Client: The target is the circadian clock protein KaiB from Sedimentisphaera: MSGDNTLMVLRLYVAGKNVNSTLAIENLEKLCRRCNSFEYDLKIVDVLKNPETALEKGIFVTPALEILEPAPGGMVYGTLSDSAVLKPFFPNL

The starting nanobody, numbered sequentially, is: QVQLVESGGGLVQAGGSLRLSCAASGSISNILAMGWYRQAPGKQRELVAAILSNGLIVYADSVKGRFTLSRDNAKNTVYLQMNSLKPEDTAVYYCNVQKDISYWGQGTQVTVSS

Backbone model:
Amino acid sequence: MSGDNTLMVLRLYVAGKNVNSTLAIENLEKLCRRCNSFEYDLKIVDVLKNPETALEKGIFVTPALEILEPAPGGMVYGTLSDSAVLKPFFPNL
Amino acid sequence: QVQLVESGGGLVQAGGSLRLSCAASGSISNILAMGWYRQAPGKQRELVAAILSNGLIVYADSVKGRFTLSRDNAKNTVYLQMNSLKPEDTAVYYCNVQKDISYWGQGTQVTVSS
């Protein structure tokens, strides 16, 4: 029998609008369309709007993708262009 | 691909000191940041201190002036000197390396009794 669609909770931290932020957003949207194993709860978070909150969470490098669910989750840094780095988090990739 | 070994936790009275160390090994080129986070029961993991690739050190406001992060580049090791410890510093302390992904140690318990 087919399994449930697991909810994947994602936050993509960016610092304003720059080439790396744009690339990461585009790559994440493509990834979510390509990998149908999950339902996605995705938010883009601009750290320049709340820099103290970003520092408290330890967000020093953007773009950064936070995977909150499913556990154990993790962080992926950069423009999300390397599918080998992403594959442990997106197994049907 | 990055292995982290933490040490130095334990039980200490308020006002006391501890020194944590974390040695990184494996594929350790191009590290973006290295440092310490902590998590108390029922709370979110929070930054304590980190050293960035450009040498800048960042501290949480709650530990500034009491904690000092240092790095031995030859050993790929960071140290957290924790002075003037308070009961609210009680947590599991995790070493963290940020590279391609975030890598975490197993954690070391710090308990500060009043």
């Amino acid at each position: 029998m087919s399994g449930d669609n697991t909810l994947m909770v994602l936050r993509l931290y960016v610092a304003g609008k720059n080439v790396n932020s744009t690339l990461a957003i585009e790559n994440l949207e493509k990834l979510c369309r390509r990998c149908n194993s999950f339902e996605y709860d995705l938010k883009i978070v601009d750290v320049l709007k709340n820099p103290e909150t970003a520092l408290e969470k330890g967000i020093f490098v953007t773009p950064a993708l936070e995977i909150l669910e499913p556990a154990p989750g993790g962080m992926v840094y950069g423009t999300l262009s390397d599918s080998a780095v992403l594959k442990p988090f997106f197994p049907n990739l | 691909q990055v292995q982290l070994v933490e040490s130095g936790g334990g039980l200490v009275q308020a006002g006391g000191s501890l020194r944590l160390s974390c040695a990184a090994s494996g594929s350790i080129s191009n590290i973006l940041a290295m440092g310490w986070y902590r998590q108390a029961p029922g709370k979110q993991r929070e930054l304590v201190a980190a050293i960035l690739s450009n040498g800048l050190i960042v501290y949480a406001d709650s530990v500034k002036g009491r904690f000092t992060l240092s790095r031995d580049n030859a050993k790929n090791t960071v140290y957290l000197q924790m002075n003037s410890l308070k009961p609210e510093d009680t947590a599991v302390y995790y070493c963290n390396v940020q590279k391609d992904i975030s890598y975490w140690g197993q954690g070391t318990q710090v308990t500060v009794s009043s």

Consultant: Every structure and effect on binding here comes from computation, not experiment.

Client: The binder's L32, in CDR1, touches the target's V61 and Y77. Does L32→Y improve, impair or maintain binding?

Consultant: It likely improves it, so this design becomes the reference, on which the next swaps are made. Y32 keeps V61 but loses Y77, so the contacts don't explain the gain.

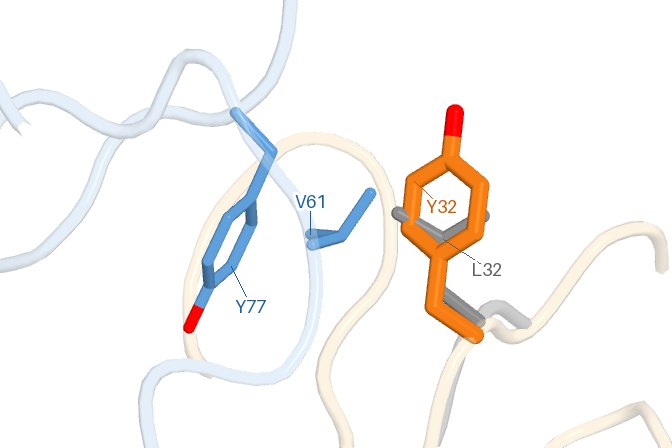
L32→Y beside V61 and Y77, with the old side chain gray, the new one orange and target residues blue. Here and below, any dashes link polar atoms that lie close in one sampled model; a bond that most other predictions lack is treated as absent in the text.

Client: The binder's V58 touches target F60, K99 grazes Y77, and D100 meets V85 and bonds backbone to backbone with Y77. Do V58→F, K99→Y and D100→E reduce affinity?

Consultant: Yes, predicted affinity falls. Those contacts persist, while F58 adds target L55 and Y32 reaches Y77. Extra contact evidently isn't enough, and no single swap can be blamed.

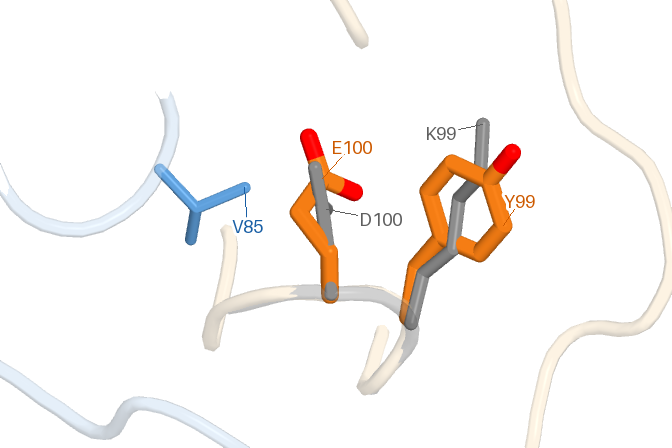
D100→E and K99→Y, with target V85.

Client: Do L52→W, D100→N and S102→M favour binding? The binder's L52 touches target F60, D100 holds Y77 and V85, and S102 touches M75 and Y77, bonding to M75's backbone.

Consultant: They strongly disfavour it in the prediction, and no reliable pose emerges. Tryptophan may crowd F60, but that is only an inference.

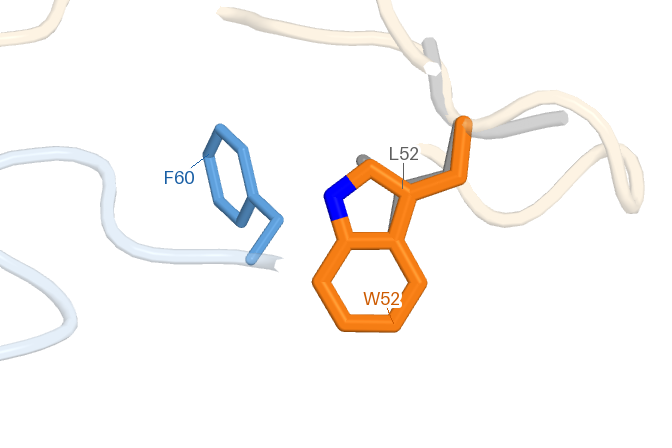
L52→W overlaid on the reference pose, by target F60.

Client: What do you expect from Y32→F, A50→L, D100→P and S102→G? The old residues touch, respectively, target V61, F60, Y77 and V85, and M75 and Y77.

Consultant: Likely much weaker binding. F32 gains Y77, but G102 keeps only its backbone bond. L50 touches F60 while the binder's L52 loses it, suggesting crowding. The binder's Q98 also loses its hydrogen bond to target G58, and I101 shifts from V76 toward V85.

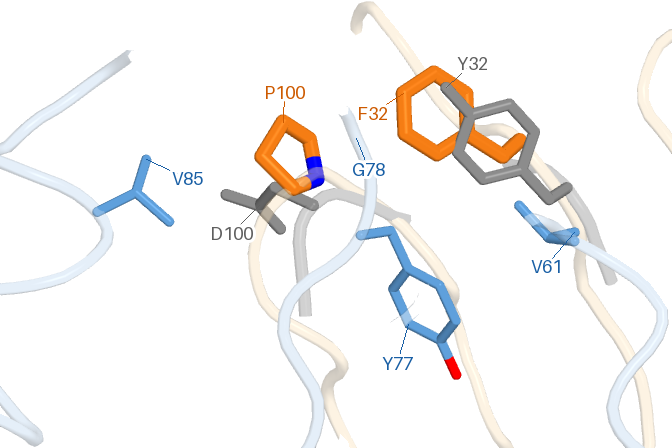
D100→P and Y32→F, with target V61, Y77 and V85.

Client: The binder's I28 has no steady partner, V58 touches target F60, and I101 touches V76 and F89. Do I28→T, V58→Y and I101→V reduce affinity?

Consultant: No, they are predicted to raise it, giving a new reference. T28 stays uninvolved, V101 keeps both partners, and Y58 adds target L55. In the framework, Y37 bonds to target K57's backbone and L47 reaches E56. Broader coverage of that helix may help, though the credit can't be divided.

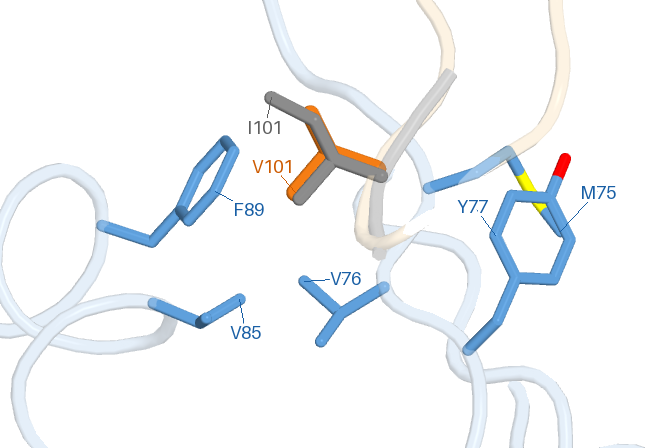
I101→V, with target V76, V85 and F89.

Client: Comment on Q98→R, D100→Y and V101→L. The binder's Q98 hydrogen-bonds to target Y77 and G58's backbone, D100 pairs with Y77's backbone, and V101 touches V76 and F89.

Consultant: They heavily disfavour predicted binding, leaving the pose uncertain. All three enlarge CDR3 side chains, perhaps beyond the room along the target's strand.

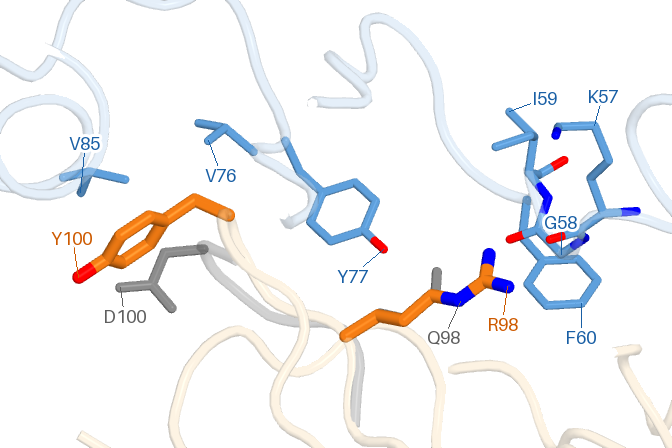
D100→Y and Q98→R overlaid on the reference pose, near target G58, Y77 and V85.

Client: How about Y32→I, L52→P, L56→E and S102→D? The binder's Y32 touches target V61, L52 touches F60, L56 has no steady partner, and S102 bonds to Y77 and M75's backbone.

Consultant: Binding likely improves, and this becomes the reference. I32 touches V61 and Y77, P52 keeps F60, and the binder's E56 stays free. D102 loses the backbone bond but lies against M75 and Y77, still hydrogen-bonding to Y77, whose hydroxyl is a plausible partner for a carboxylate. Y58 gains the target's E56, while Y37 and L47 give up their recent additions. Which swap helps is unresolved.

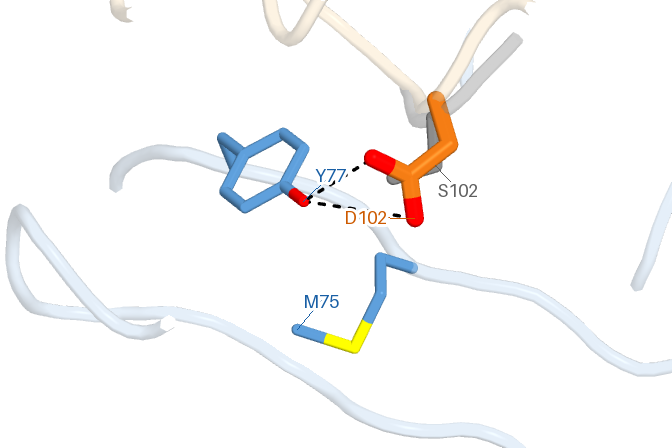
S102→D, with target M75 and Y77.

Client: The binder's A50, in CDR2, touches target F60. Does A50→I alone reduce affinity?

Consultant: Yes, sharply, by prediction. I50 still touches F60, but the binder's A33 no longer does. The ring probably needs the hollow that alanine leaves, which also fits the earlier design with leucine here.

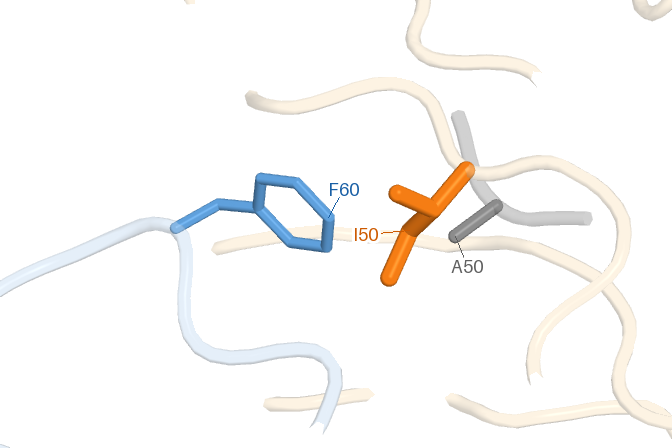
A50→I, with target F60.

Client: The binder's V101 now touches target V76. Does V101→Y favour binding?

Consultant: It is expected to disfavour it greatly. Y101 touches V76 and gains nothing. Since isoleucine and valine both serve here, this greasy spot seems to suit compact aliphatic side chains over a large, polar-tipped ring.

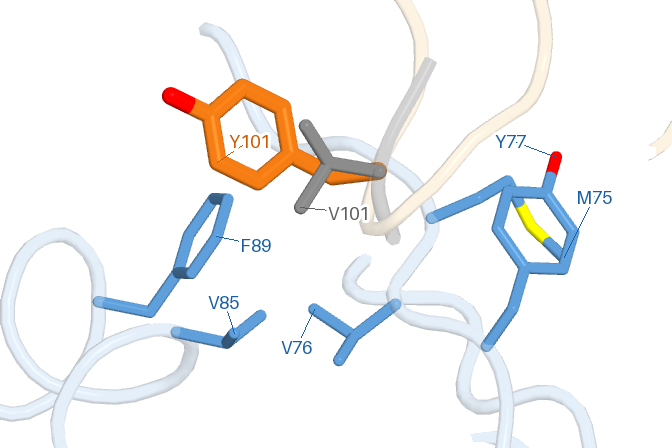
V101→Y, with target V76, V85 and F89.

Client: Estimate the effect of I32→L, Y58→I, D100→Y and D102→S. The old residues touch, in order, target V61 and Y77; L55, E56 and F60; Y77 and V85; and M75 and Y77.

Consultant: Likely a severe loss of binding, with no dependable pose. L32 and S102 were tolerated in the starting design, so suspicion leans toward I58, with its shorter reach, or the bulky Y100.

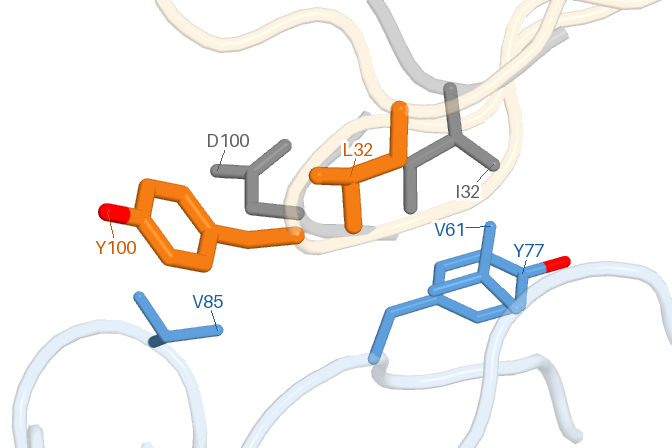
D100→Y and I32→L, with target V61, Y77 and V85.

Client: The binder's P52 touches target F60, K99 brushes Y77, and V101 touches V76. Do P52→Y, K99→M and V101→F reduce affinity?

Consultant: Yes, the predicted drop is large, and the binder's placement is unclear. A ring at 101 may again be too big, though Y52 could also crowd F60.

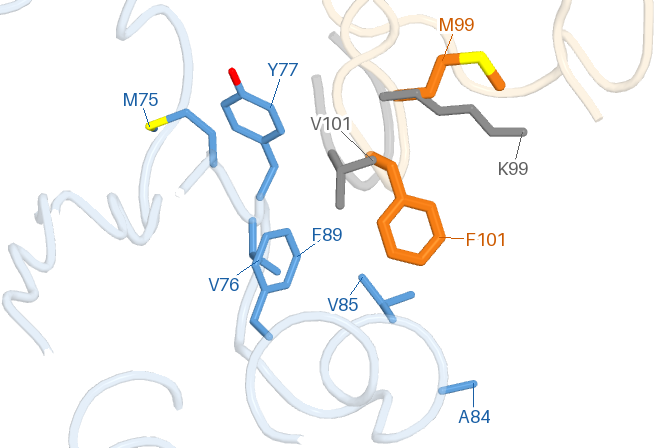
V101→F and K99→M overlaid on the reference pose, near target V76, Y77 and F89.

Client: Comment on Q98→D, D100→G and V101→L. The binder's Q98 bonds to target G58's backbone and touches Y77, D100 holds Y77 and V85, and V101 touches V76.

Consultant: They markedly disfavour modelled binding, and no trustworthy pose results. Aspartate is shorter than glutamine and lacks its hydrogen-bond donor, while glycine may loosen the loop. Either could contribute, as could leucine.

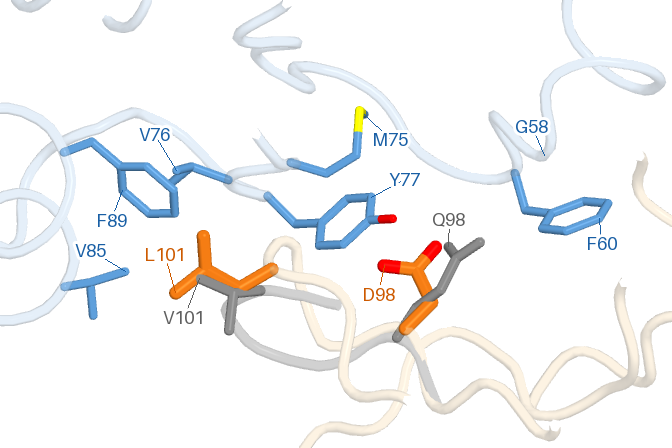
Q98→D and V101→L overlaid on the reference pose, near target G58, V76 and Y77.

Client: And P52→L, D100→Y and V101→I, where the old residues touch target F60, Y77 and V85, and V76, respectively?

Consultant: They likely impair binding. Each keeps its partners, but Y58 loses the target's E56. L52 and I101 are starting residues, so the cost may come from undoing earlier gains or from Y100.

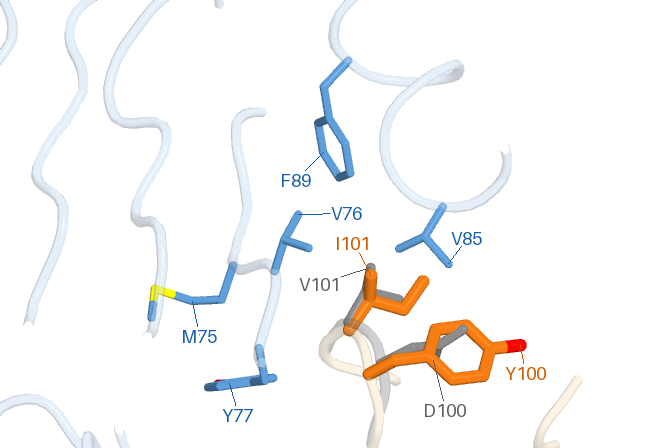
V101→I and D100→Y, with target V76, Y77 and V85.

Client: The binder's P52 touches target F60, Y58 spans L55, E56 and F60, K99 skims Y77, and D102 holds M75 and Y77. Do P52→G, Y58→F, K99→R and D102→L reduce affinity?

Consultant: Yes, steeply in the prediction, with the pose unresolved. Leucine cannot make D102's hydrogen bond and glycine offers F60 no side chain, but neither effect is isolated.

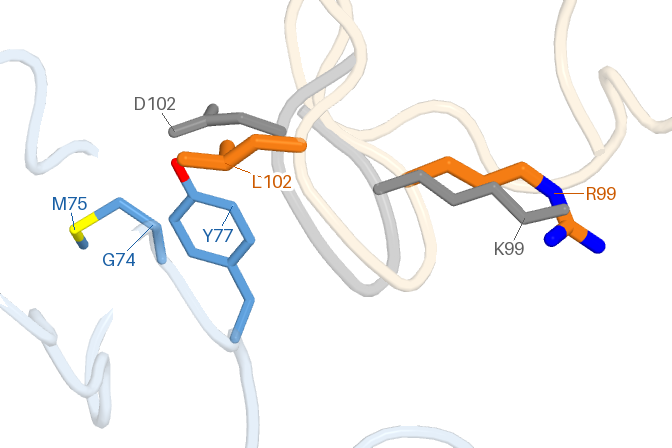
D102→L and K99→R overlaid on the reference pose, near target M75 and Y77.

Client: Do P52→I, Y58→P and D102→N favour binding? P52 touches target F60, Y58 covers L55, E56 and F60, and D102 touches M75 and bonds to Y77.

Consultant: They are computed to disfavour it strongly. I52 and N102 preserve their contacts, and V101 gains M75, but P58 keeps only F60. Losing the helix contacts is a plausible cause, and proline may also distort the binder's strand.

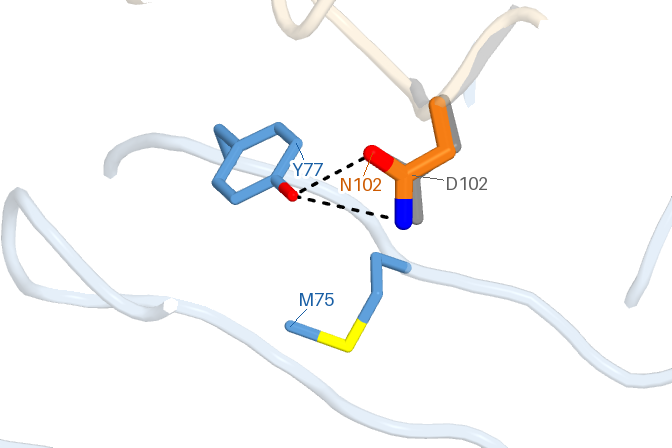
D102→N, with target M75 and Y77.

Client: Estimate the effect of I32→V, K99→I and D102→Y. The binder's I32 touches target V61 and Y77, K99 hardly meets Y77, and D102 holds M75 and Y77.

Consultant: Binding likely weakens greatly, and no convincing pose appears. All three positions border Y77, so its surroundings may be disturbed, but there are no reliable contacts to confirm that.

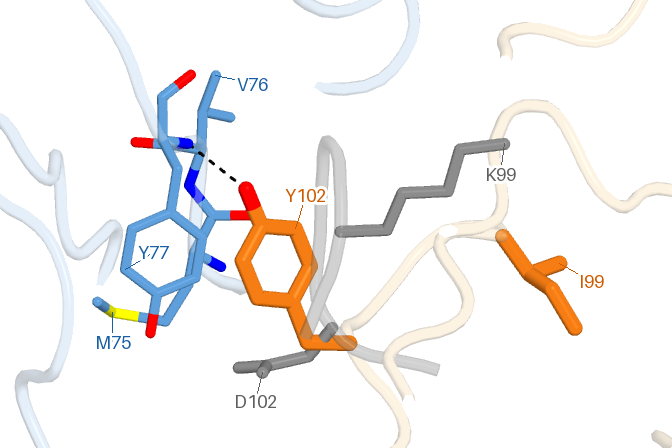
D102→Y and K99→I, with target M75, V76 and Y77.

Client: Which design is best overall?

Consultant: The standing reference, carrying I28→T, L32→I, L52→P, L56→E, V58→Y, I101→V and S102→D. Its modelled interface is confident, and it is predicted to bind far better than the start.

Its sequence is: QVQLVESGGGLVQAGGSLRLSCAASGSTSNIIAMGWYRQAPGKQRELVAAIPSNGEIYYADSVKGRFTLSRDNAKNTVYLQMNSLKPEDTAVYYCNVQKDVDYWGQGTQVTVSS

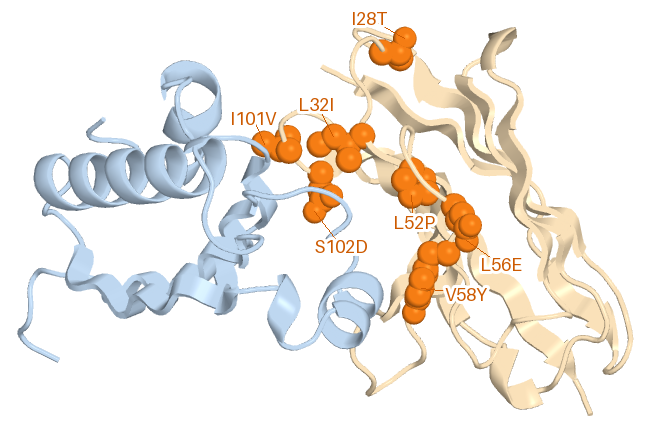
The final complex, target pale blue and binder pale orange, with changed side chains as orange spheres.

Client: What does this target want from a binder?

Consultant: The predictions favour a nonpolar cradle for target F60, formed by the binder's A33, L47, A50 and P52, with tyrosine at 58 extending to target L55 and E56. Around target Y77, they favour hydrophobic I32, Q98 with its bond to target G58, backbone pairing from D100, and a small hydrogen-bonding residue such as aspartate at 102. Target V76 suits a compact aliphatic residue at 101.

The clearest things to avoid are isoleucine at 50 and tyrosine at 101, each costly alone. Rings at 52 and replacements of Q98, K99 or D100 appear only in designs predicted to bind worse, but always alongside other swaps, so those warnings are less certain.